Antibody substitutions against a bacterial peptidyl-prolyl cis-trans isomerase

The target is a bacterial peptidyl-prolyl cis-trans isomerase, an enzyme that speeds rotation about the peptide bond preceding proline.

Target sequence: MNEATSSTQPPTANSSRKFDKFPGVLPLDQLRNRTALIKTNKGGISIEFFGSEAPKAVSNFIFLAKNGFYDGLTFHRREEGFVIQGGDPAGNGSGGPGYQFEDEPVTRNYDRGIVAMANAGSNTNGSQFFIMLADNSTLPKNYTIFGKVTSGMNVVDQIKVGDKMEKISIN

Its site combines strand residues R77, F82, Q85 and F130 with loops that include N92 to G95, D103, A118 to T124, and T138 to Y143.

The starting binder is an antibody Fv: VH: QITLKESGPTLVKPTQTLTLTCTVSGFSLTSYRINWIRQPPGKALEWLGVIYGDDNKYYNAAFMSRLTITKDNSKNQVVLTMNNMDPVDTATYYCARQAPFAPGHEDFYWGQGTLVTVSS VL: DIQMTQSPSSLSASVGDRVTITCKASQDIRAFLAWYQQKPGKAPKLLIYDAQFRRTGVPDRFSGSGYGTDFTFTISSLQPEDIATYFCQQQNSYPHTFGQGTKLEIK

This is the structural model for those sequences.
Amino acid sequence: MNEATSSTQPPTANSSRKFDKFPGVLPLDQLRNRTALIKTNKGGISIEFFGSEAPKAVSNFIFLAKNGFYDGLTFHRREEGFVIQGGDPAGNGSGGPGYQFEDEPVTRNYDRGIVAMANAGSNTNGSQFFIMLADNSTLPKNYTIFGKVTSGMNVVDQIKVGDKMEKISIN
Amino acid sequence: QITLKESGPTLVKPTQTLTLTCTVSGFSLTSYRINWIRQPPGKALEWLGVIYGDDNKYYNAAFMSRLTITKDNSKNQVVLTMNNMDPVDTATYYCARQAPFAPGHEDFYWGQGTLVTVSS
Amino acid sequence: DIQMTQSPSSLSASVGDRVTITCKASQDIRAFLAWYQQKPGKAPKLLIYDAQFRRTGVPDRFSGSGYGTDFTFTISSLQPEDIATYFCQQQNSYPHTFGQGTKLEIK
């Protein structure tokens, strides 16, 4: 994994959280059976990835997590009974990782615990993602689903605006 | 309270450059997208371009060669510059605030608009 | 560019009538569609976003539906204050193109 040289350590203000392009899709054997642990100031959230359904979004999340992109970023938005949303280096919903990438087909419902990419229209995925707090059958299938929470929904339910992702570990 | 107000000349001669300023209040330009949209009299709305909170810009290709959008976050101003105006560019010009990343987040606030007439 | 075609271009209806306006996209736009109301001399006002969600403060007689290329906007019981031109806009890809509008009049 060679992303360490250009993006991992320059301690410059906002530019230290930028990459110049989408990192590409990982081989399928590196996407299967992969999980993440998001350590927050409220506890841990474990996520199972849907690597065969959303290989681009999963590859992106793994790349950003392994480069420490999400470390110290917040959940900047909570809508009760709907979602929590985070992963924006600007901390206000307006930012991303310096690139955008394509949507992938949505083949699942937005049930409680589903993890999906936020976007600003078609093919504008960056770094922001959301976790469903409750089942929602009316949300349009505009947002690539790339995983689900397998443990820590109690932590998700306690997340408030400003709570931080301290570290994301990929397994 | 959220407001957007377009200001600039109401009459421009052919070939001249139009400069319009959108002055905003009630929100930060670093947090929202600002679109420029125009409407020729009696015709459909035309999307011109957008500037994001992080300064990324996208332009309609039909206007791209003569259109520039800039902003000054500290002055709460977004500026549209359009070169080589022609009578077909006569329209009401709007700036509009668009919500950042979705889902479920679609407040769209428009300025009152300013009519720009292009004639000799 | 994605073309948005509205039908009808104009419409005359009575107070209390159900009004239906359609919008067709030249390409798949999923649910990235908005509906606007524009009264004479005024800026457009967003009514419906993401094809089916009413903006806060919009009366429940206004609704939208559709996915892909075919979209419908409905006023369930027309009121006198609903006289306006109605536009769709796709927000799937830049440029975010508008339909040509439907002018709604009261008989």

Binder residues are marked VH or VL, and unmarked residues are the target's. Numbering is sequential along each chain. Each candidate is built on and compared with the template, the best design so far. All structures and outcomes are computed predictions, and none comes from an assay.

1. What does VL N92F do to a CDR-L3 asparagine that shares a backbone hydrogen bond with target S122? It is predicted to weaken binding. No reliable pose emerges, but a bulky ring may suit this polar loop poorly.

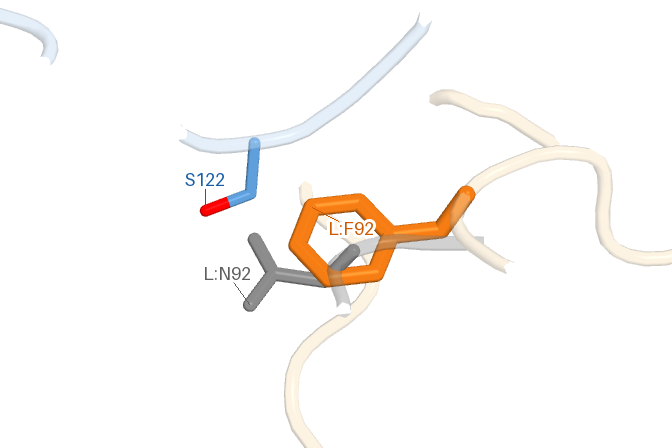
VL N92F is shown beside target S122, with the old side chain gray, the new one orange and the target's residues blue. Dashes in these pictures mark polar contacts in a single prediction; only those that persist from model to model count as bonds in the text.

2. How do VH P103E and VL F32N fare together? The proline rests against target F82, F130 and Y143 while its backbone bonds to R77, and the phenylalanine touches G121 and N142. The candidate scores far below the template. Its pose is uncertain, and although charge among aromatic rings is plausibly costly, either substitution could be responsible.

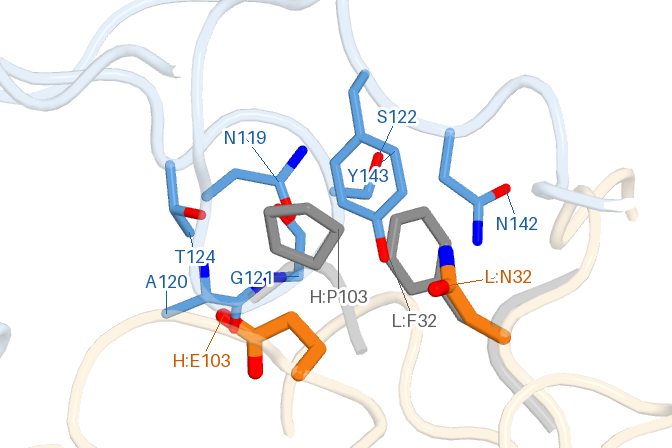
VH P103E and VL F32N are overlaid on the earlier pose, near target G121, N142 and Y143.

3. What about VH P103D alone, in that same aromatic pocket? Predicted binding is far worse. There is no dependable structure, but aspartate probably gives up both proline's nonpolar contact and its restraint on CDR-H3.

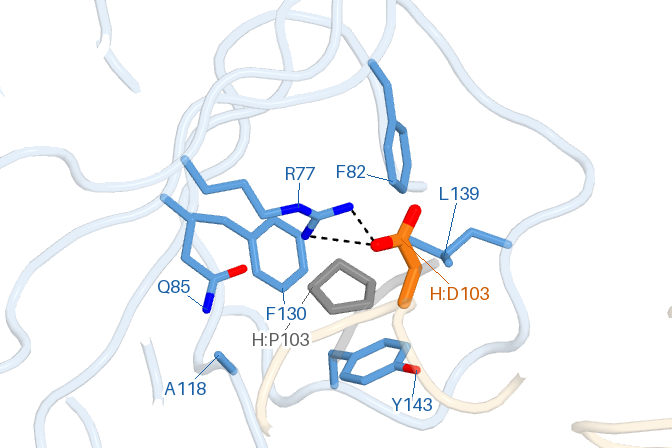
VH P103D appears among target R77, F82, F130 and Y143.

4. What follows from VL A31L, where the CDR-L1 alanine touches target P140 and bonds through its backbone to N142? By the model, this candidate is far less likely to bind. It cannot be placed with confidence, though leucine may simply be too large here.

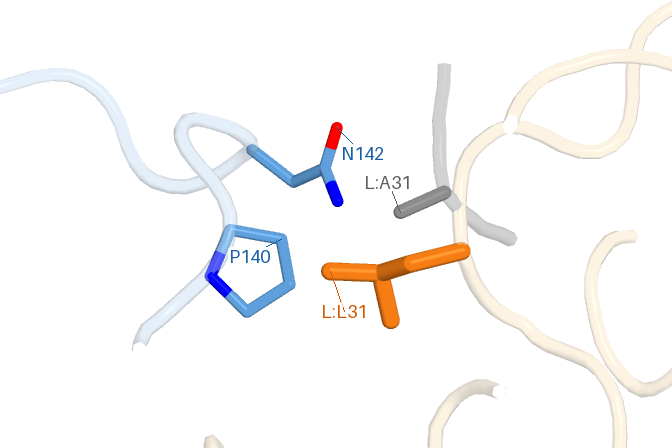
VL A31L is drawn with target P140 and N142.

5. How do VL F53L and VL H96Y compare with the template? The CDR-L2 phenylalanine lies against target L139 and P140, while the histidine has no consistent target contact. The pair scores far above it and becomes the new template. Leucine meets T138 and P140, and the new tyrosine also lacks a steady partner. Framework residue VL Y67 gains contact with K141, while VH T30 loses its backbone bond to S94. The binder may settle differently, but neither substitution can be credited alone.

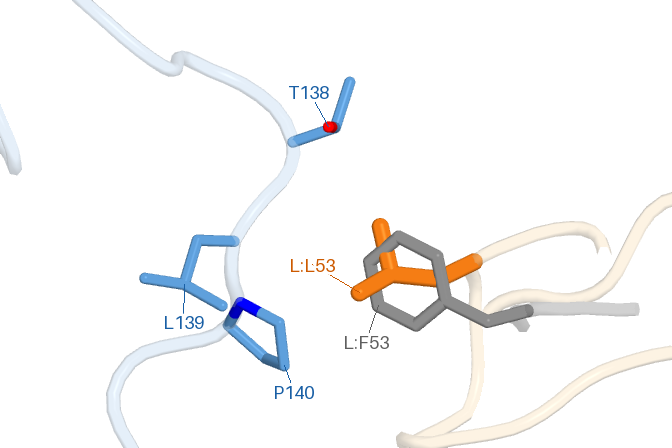
VL F53L sits beside target T138, L139 and P140.

6. What happens with VH P100R and VH A102S? The proline touches target G93 and S94, and the alanine contacts Y143 and shares a backbone bond with N119. The pair is predicted to weaken binding greatly. Arginine keeps the proline's partners, and serine keeps the bond but loses Y143. Lost packing or a looser CDR-H3 could explain the drop.

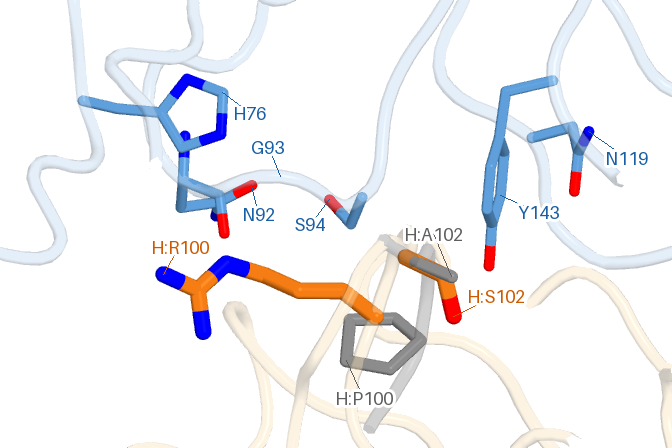
VH P100R and VH A102S appear with target G93, S94, N119 and Y143.

7. Can leucine, in VL F32L, stand in for a ring lying against target G121, S122 and N142? The candidate scores far below the template and has no trustworthy pose. A flat ring may fit these loops better than a branched side chain.

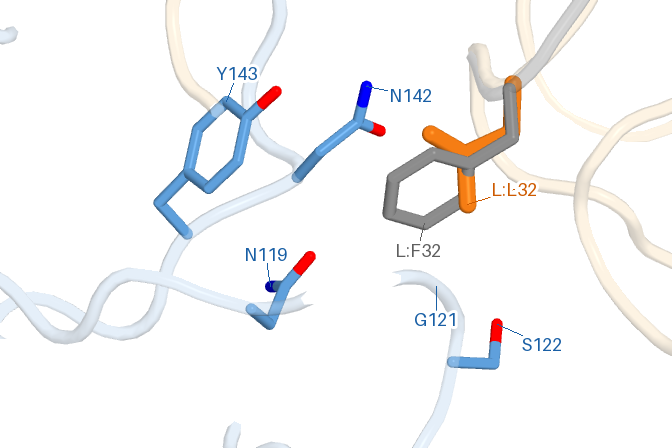
VL F32L is shown near target G121, S122 and N142.

8. What does VH A102Q change, given alanine's backbone bond to target N119 and contact with Y143? This candidate is predicted to bind better and becomes the template. Glutamine keeps the same interactions, so the contacts do not explain the gain.

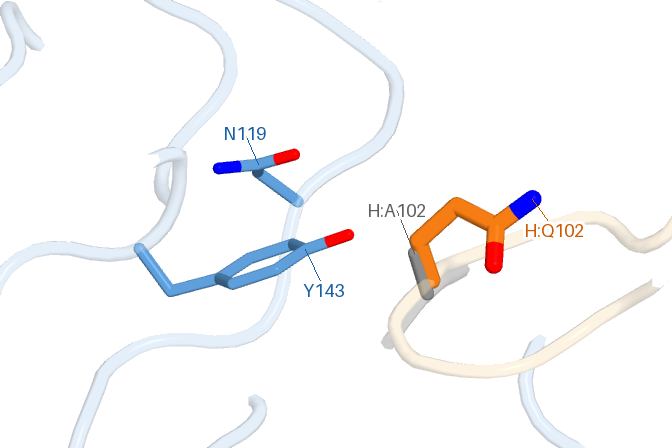
VH A102Q is drawn with target N119 and Y143.

9. How does VH P103L fare with VL N92D? The proline occupies the aromatic pocket, and the asparagine hydrogen-bonds to target S122. By the model, binding becomes far less likely. Leucine keeps the proline's partners and adds V83 and L139, while aspartate still bonds to S122, though no longer backbone to backbone. VH Q102 leaves Y143 for A120, and VH F101 trades A120 for G93. Shifted loops may outweigh the added contact.

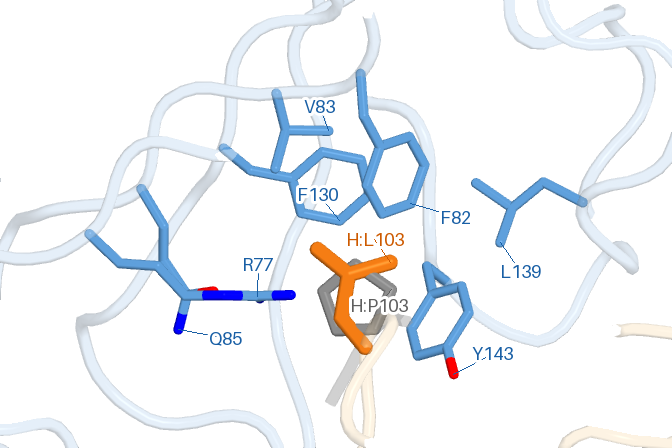
VH P103L appears among target F82, V83, F130, L139 and Y143.

10. What comes of VH H105K and VL R30N, replacing a histidine against target R77 and an arginine salt-bridged to D103? The candidate scores below the template. Lysine contacts E79 instead, and asparagine bonds to S122. VH F101 gains backbone bonds to Q85 and G93, but VH Q102 exchanges N119 and Y143 for R77. The missing salt bridge and the rearranged CDR-H3 are both plausible causes.

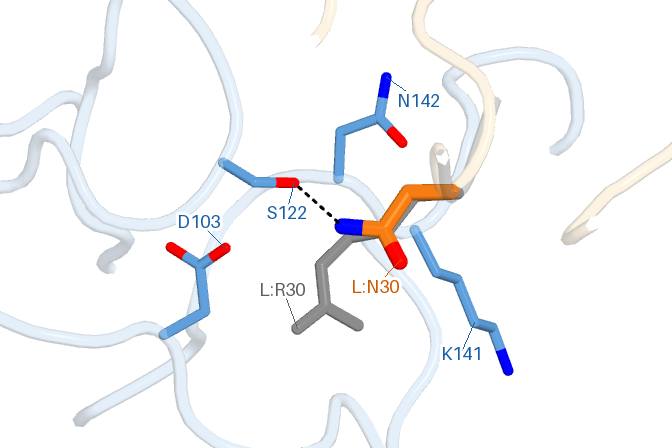
VL R30N is shown with target D103 and S122.

11. Does VH F101Y matter, where the ring contacts target A118, N119, A120 and Q128? Predicted binding is about the same, and the template stays. Tyrosine keeps all but A120, suggesting that the ring does the work and the hydroxyl is tolerated.

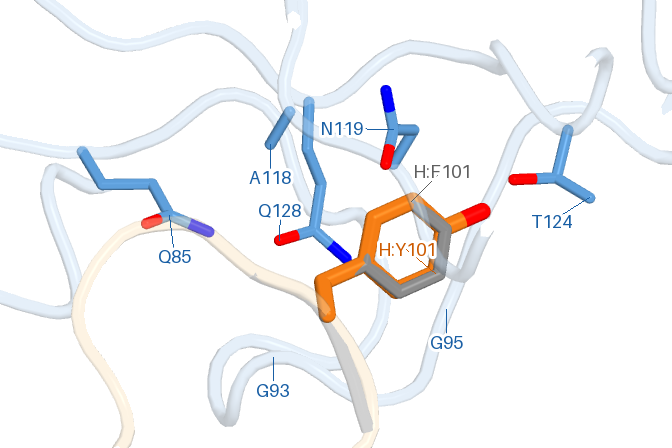
VH F101Y sits near target A118, N119 and Q128.

12. What if VH F101G replaces that ring while VH S31D changes a serine that only grazes target N92? The candidate is predicted to bind far worse, with no reliable pose. Losing the ring's packing seems the likelier cause, though the two effects are not separated.

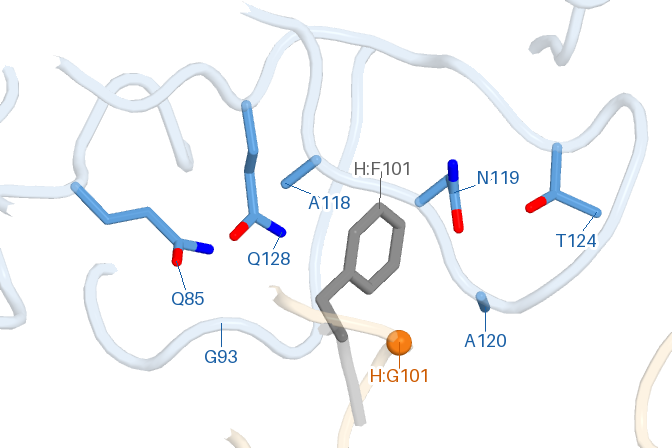
VH F101G is drawn with target A118, N119, A120 and Q128.

13. How do VH H105F and VL F32S perform, where histidine meets target R77 and phenylalanine meets G121 and N142? They score below the template. The new phenylalanine stays against R77, but serine only brushes N142. As with the other replacements of VL F32, the missing ring may be the cost.

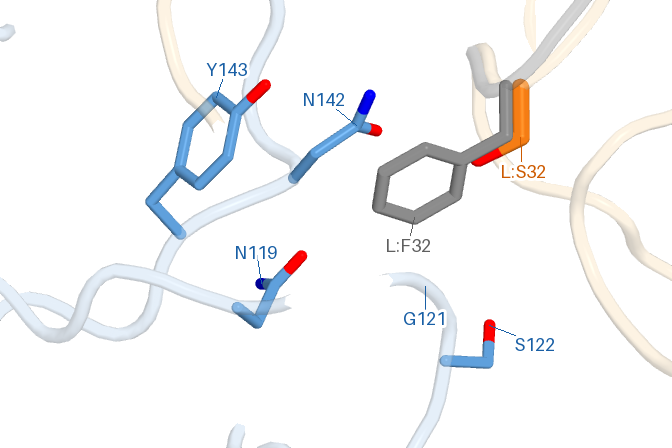
VL F32S appears beside target G121 and N142.

14. What does VH Y52W do alongside VH F101Y? The CDR-H2 tyrosine has no lasting target contact, and the phenylalanine touches A118 to A120 and Q128. The pair is predicted to strengthen binding, and both enter the template. Tryptophan reaches M1 and A120, while VH Y101 keeps the old ring's partners. Since VH F101Y alone is neutral, the larger indole probably supplies the gain, though the two may cooperate.

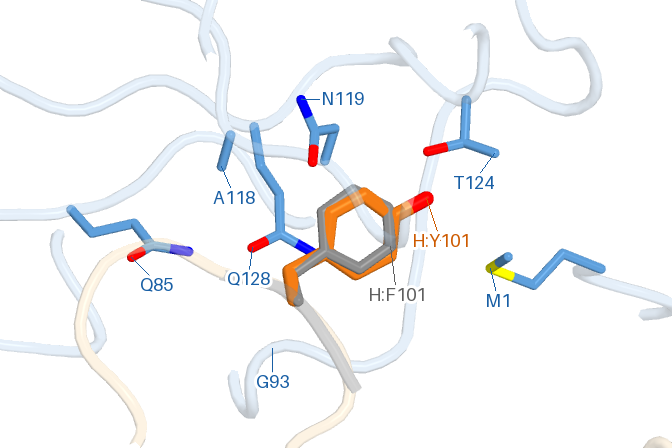
VH F101Y is shown with target M1, A118, N119 and Q128.

15. What results from VH Q102T with VL L53F? The glutamine bonds to target N119 and touches Y143, and the leucine contacts T138. The model makes this candidate less likely to bind. Phenylalanine touches T138 and P140, while threonine keeps the backbone bond but loses Y143. That loss recurs in candidates 6, 9 and 10 and may matter, although it is never isolated.

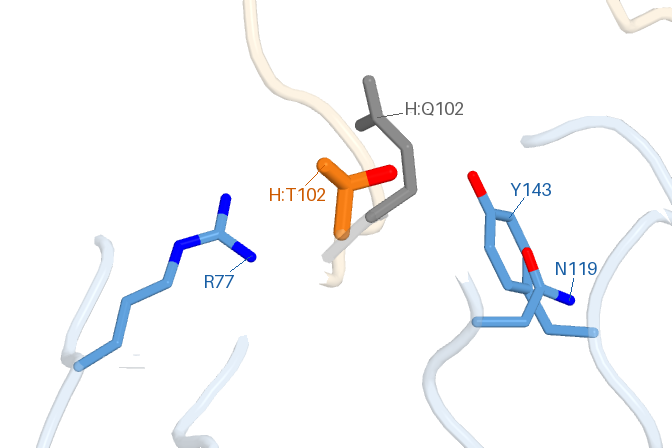
VH Q102T sits near target R77, N119 and Y143.

16. What about VH S31R and VL R30Y, where serine contacts target N92 and arginine pairs with D103 and touches S122? The candidate scores far below the template. The new arginine adds a bond to the backbone of N92, while tyrosine keeps S122 but loses the salt bridge. The lost charge pair probably matters, though the VH substitution may contribute.

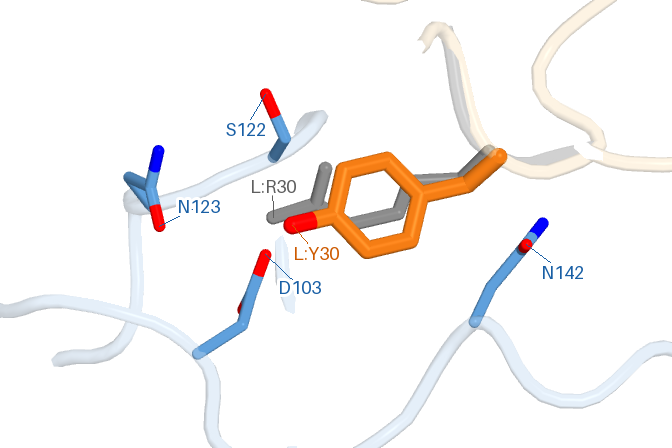
VL R30Y is drawn with target D103 and S122.

The best design is candidate 14, which carries VH Y52W, VH F101Y, VH A102Q, VL F53L and VL H96Y. It scores far above the start, and its interface is modelled with confidence.

Final sequence: VH: QITLKESGPTLVKPTQTLTLTCTVSGFSLTSYRINWIRQPPGKALEWLGVIWGDDNKYYNAAFMSRLTITKDNSKNQVVLTMNNMDPVDTATYYCARQAPYQPGHEDFYWGQGTLVTVSS VL: DIQMTQSPSSLSASVGDRVTITCKASQDIRAFLAWYQQKPGKAPKLLIYDAQLRRTGVPDRFSGSGYGTDFTFTISSLQPEDIATYFCQQQNSYPYTFGQGTKLEIK

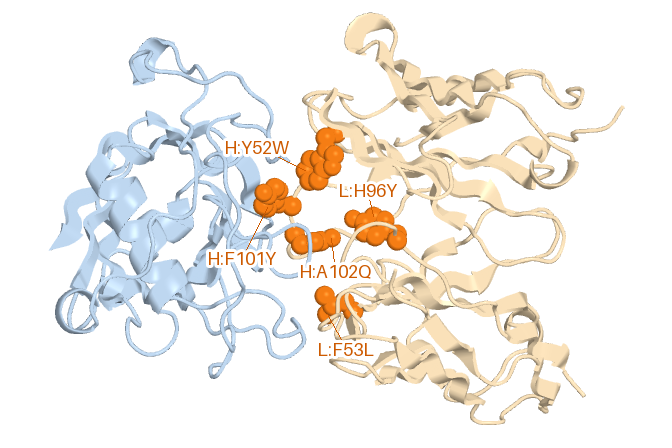
The final complex shows the target in pale blue and the binder in pale orange, with side chains that differ from the start as orange spheres.

What does this target want from a binder? The predictions favor a CDR-H3 with an aromatic ring at VH 101 against the A118 to A120 loop, glutamine at VH 102 meeting N119 and Y143, and proline at VH 103 among F82, F130 and Y143. Around it, they favor arginine at VL 30 for D103, a small side chain at VL 31, phenylalanine at VL 32 and asparagine at VL 92 for S122. Tryptophan at VH 52 is favored alongside tyrosine at VH 101, as is leucine at VL 53 together with tyrosine at VL 96.

They disfavor an acidic residue in the proline pocket, bulky nonpolar side chains at VL 31 or VL 92, and removal of the VL 32 ring. Paired substitutions also argue against giving up the VH 101 ring or the salt bridge to D103, even when new contacts form elsewhere.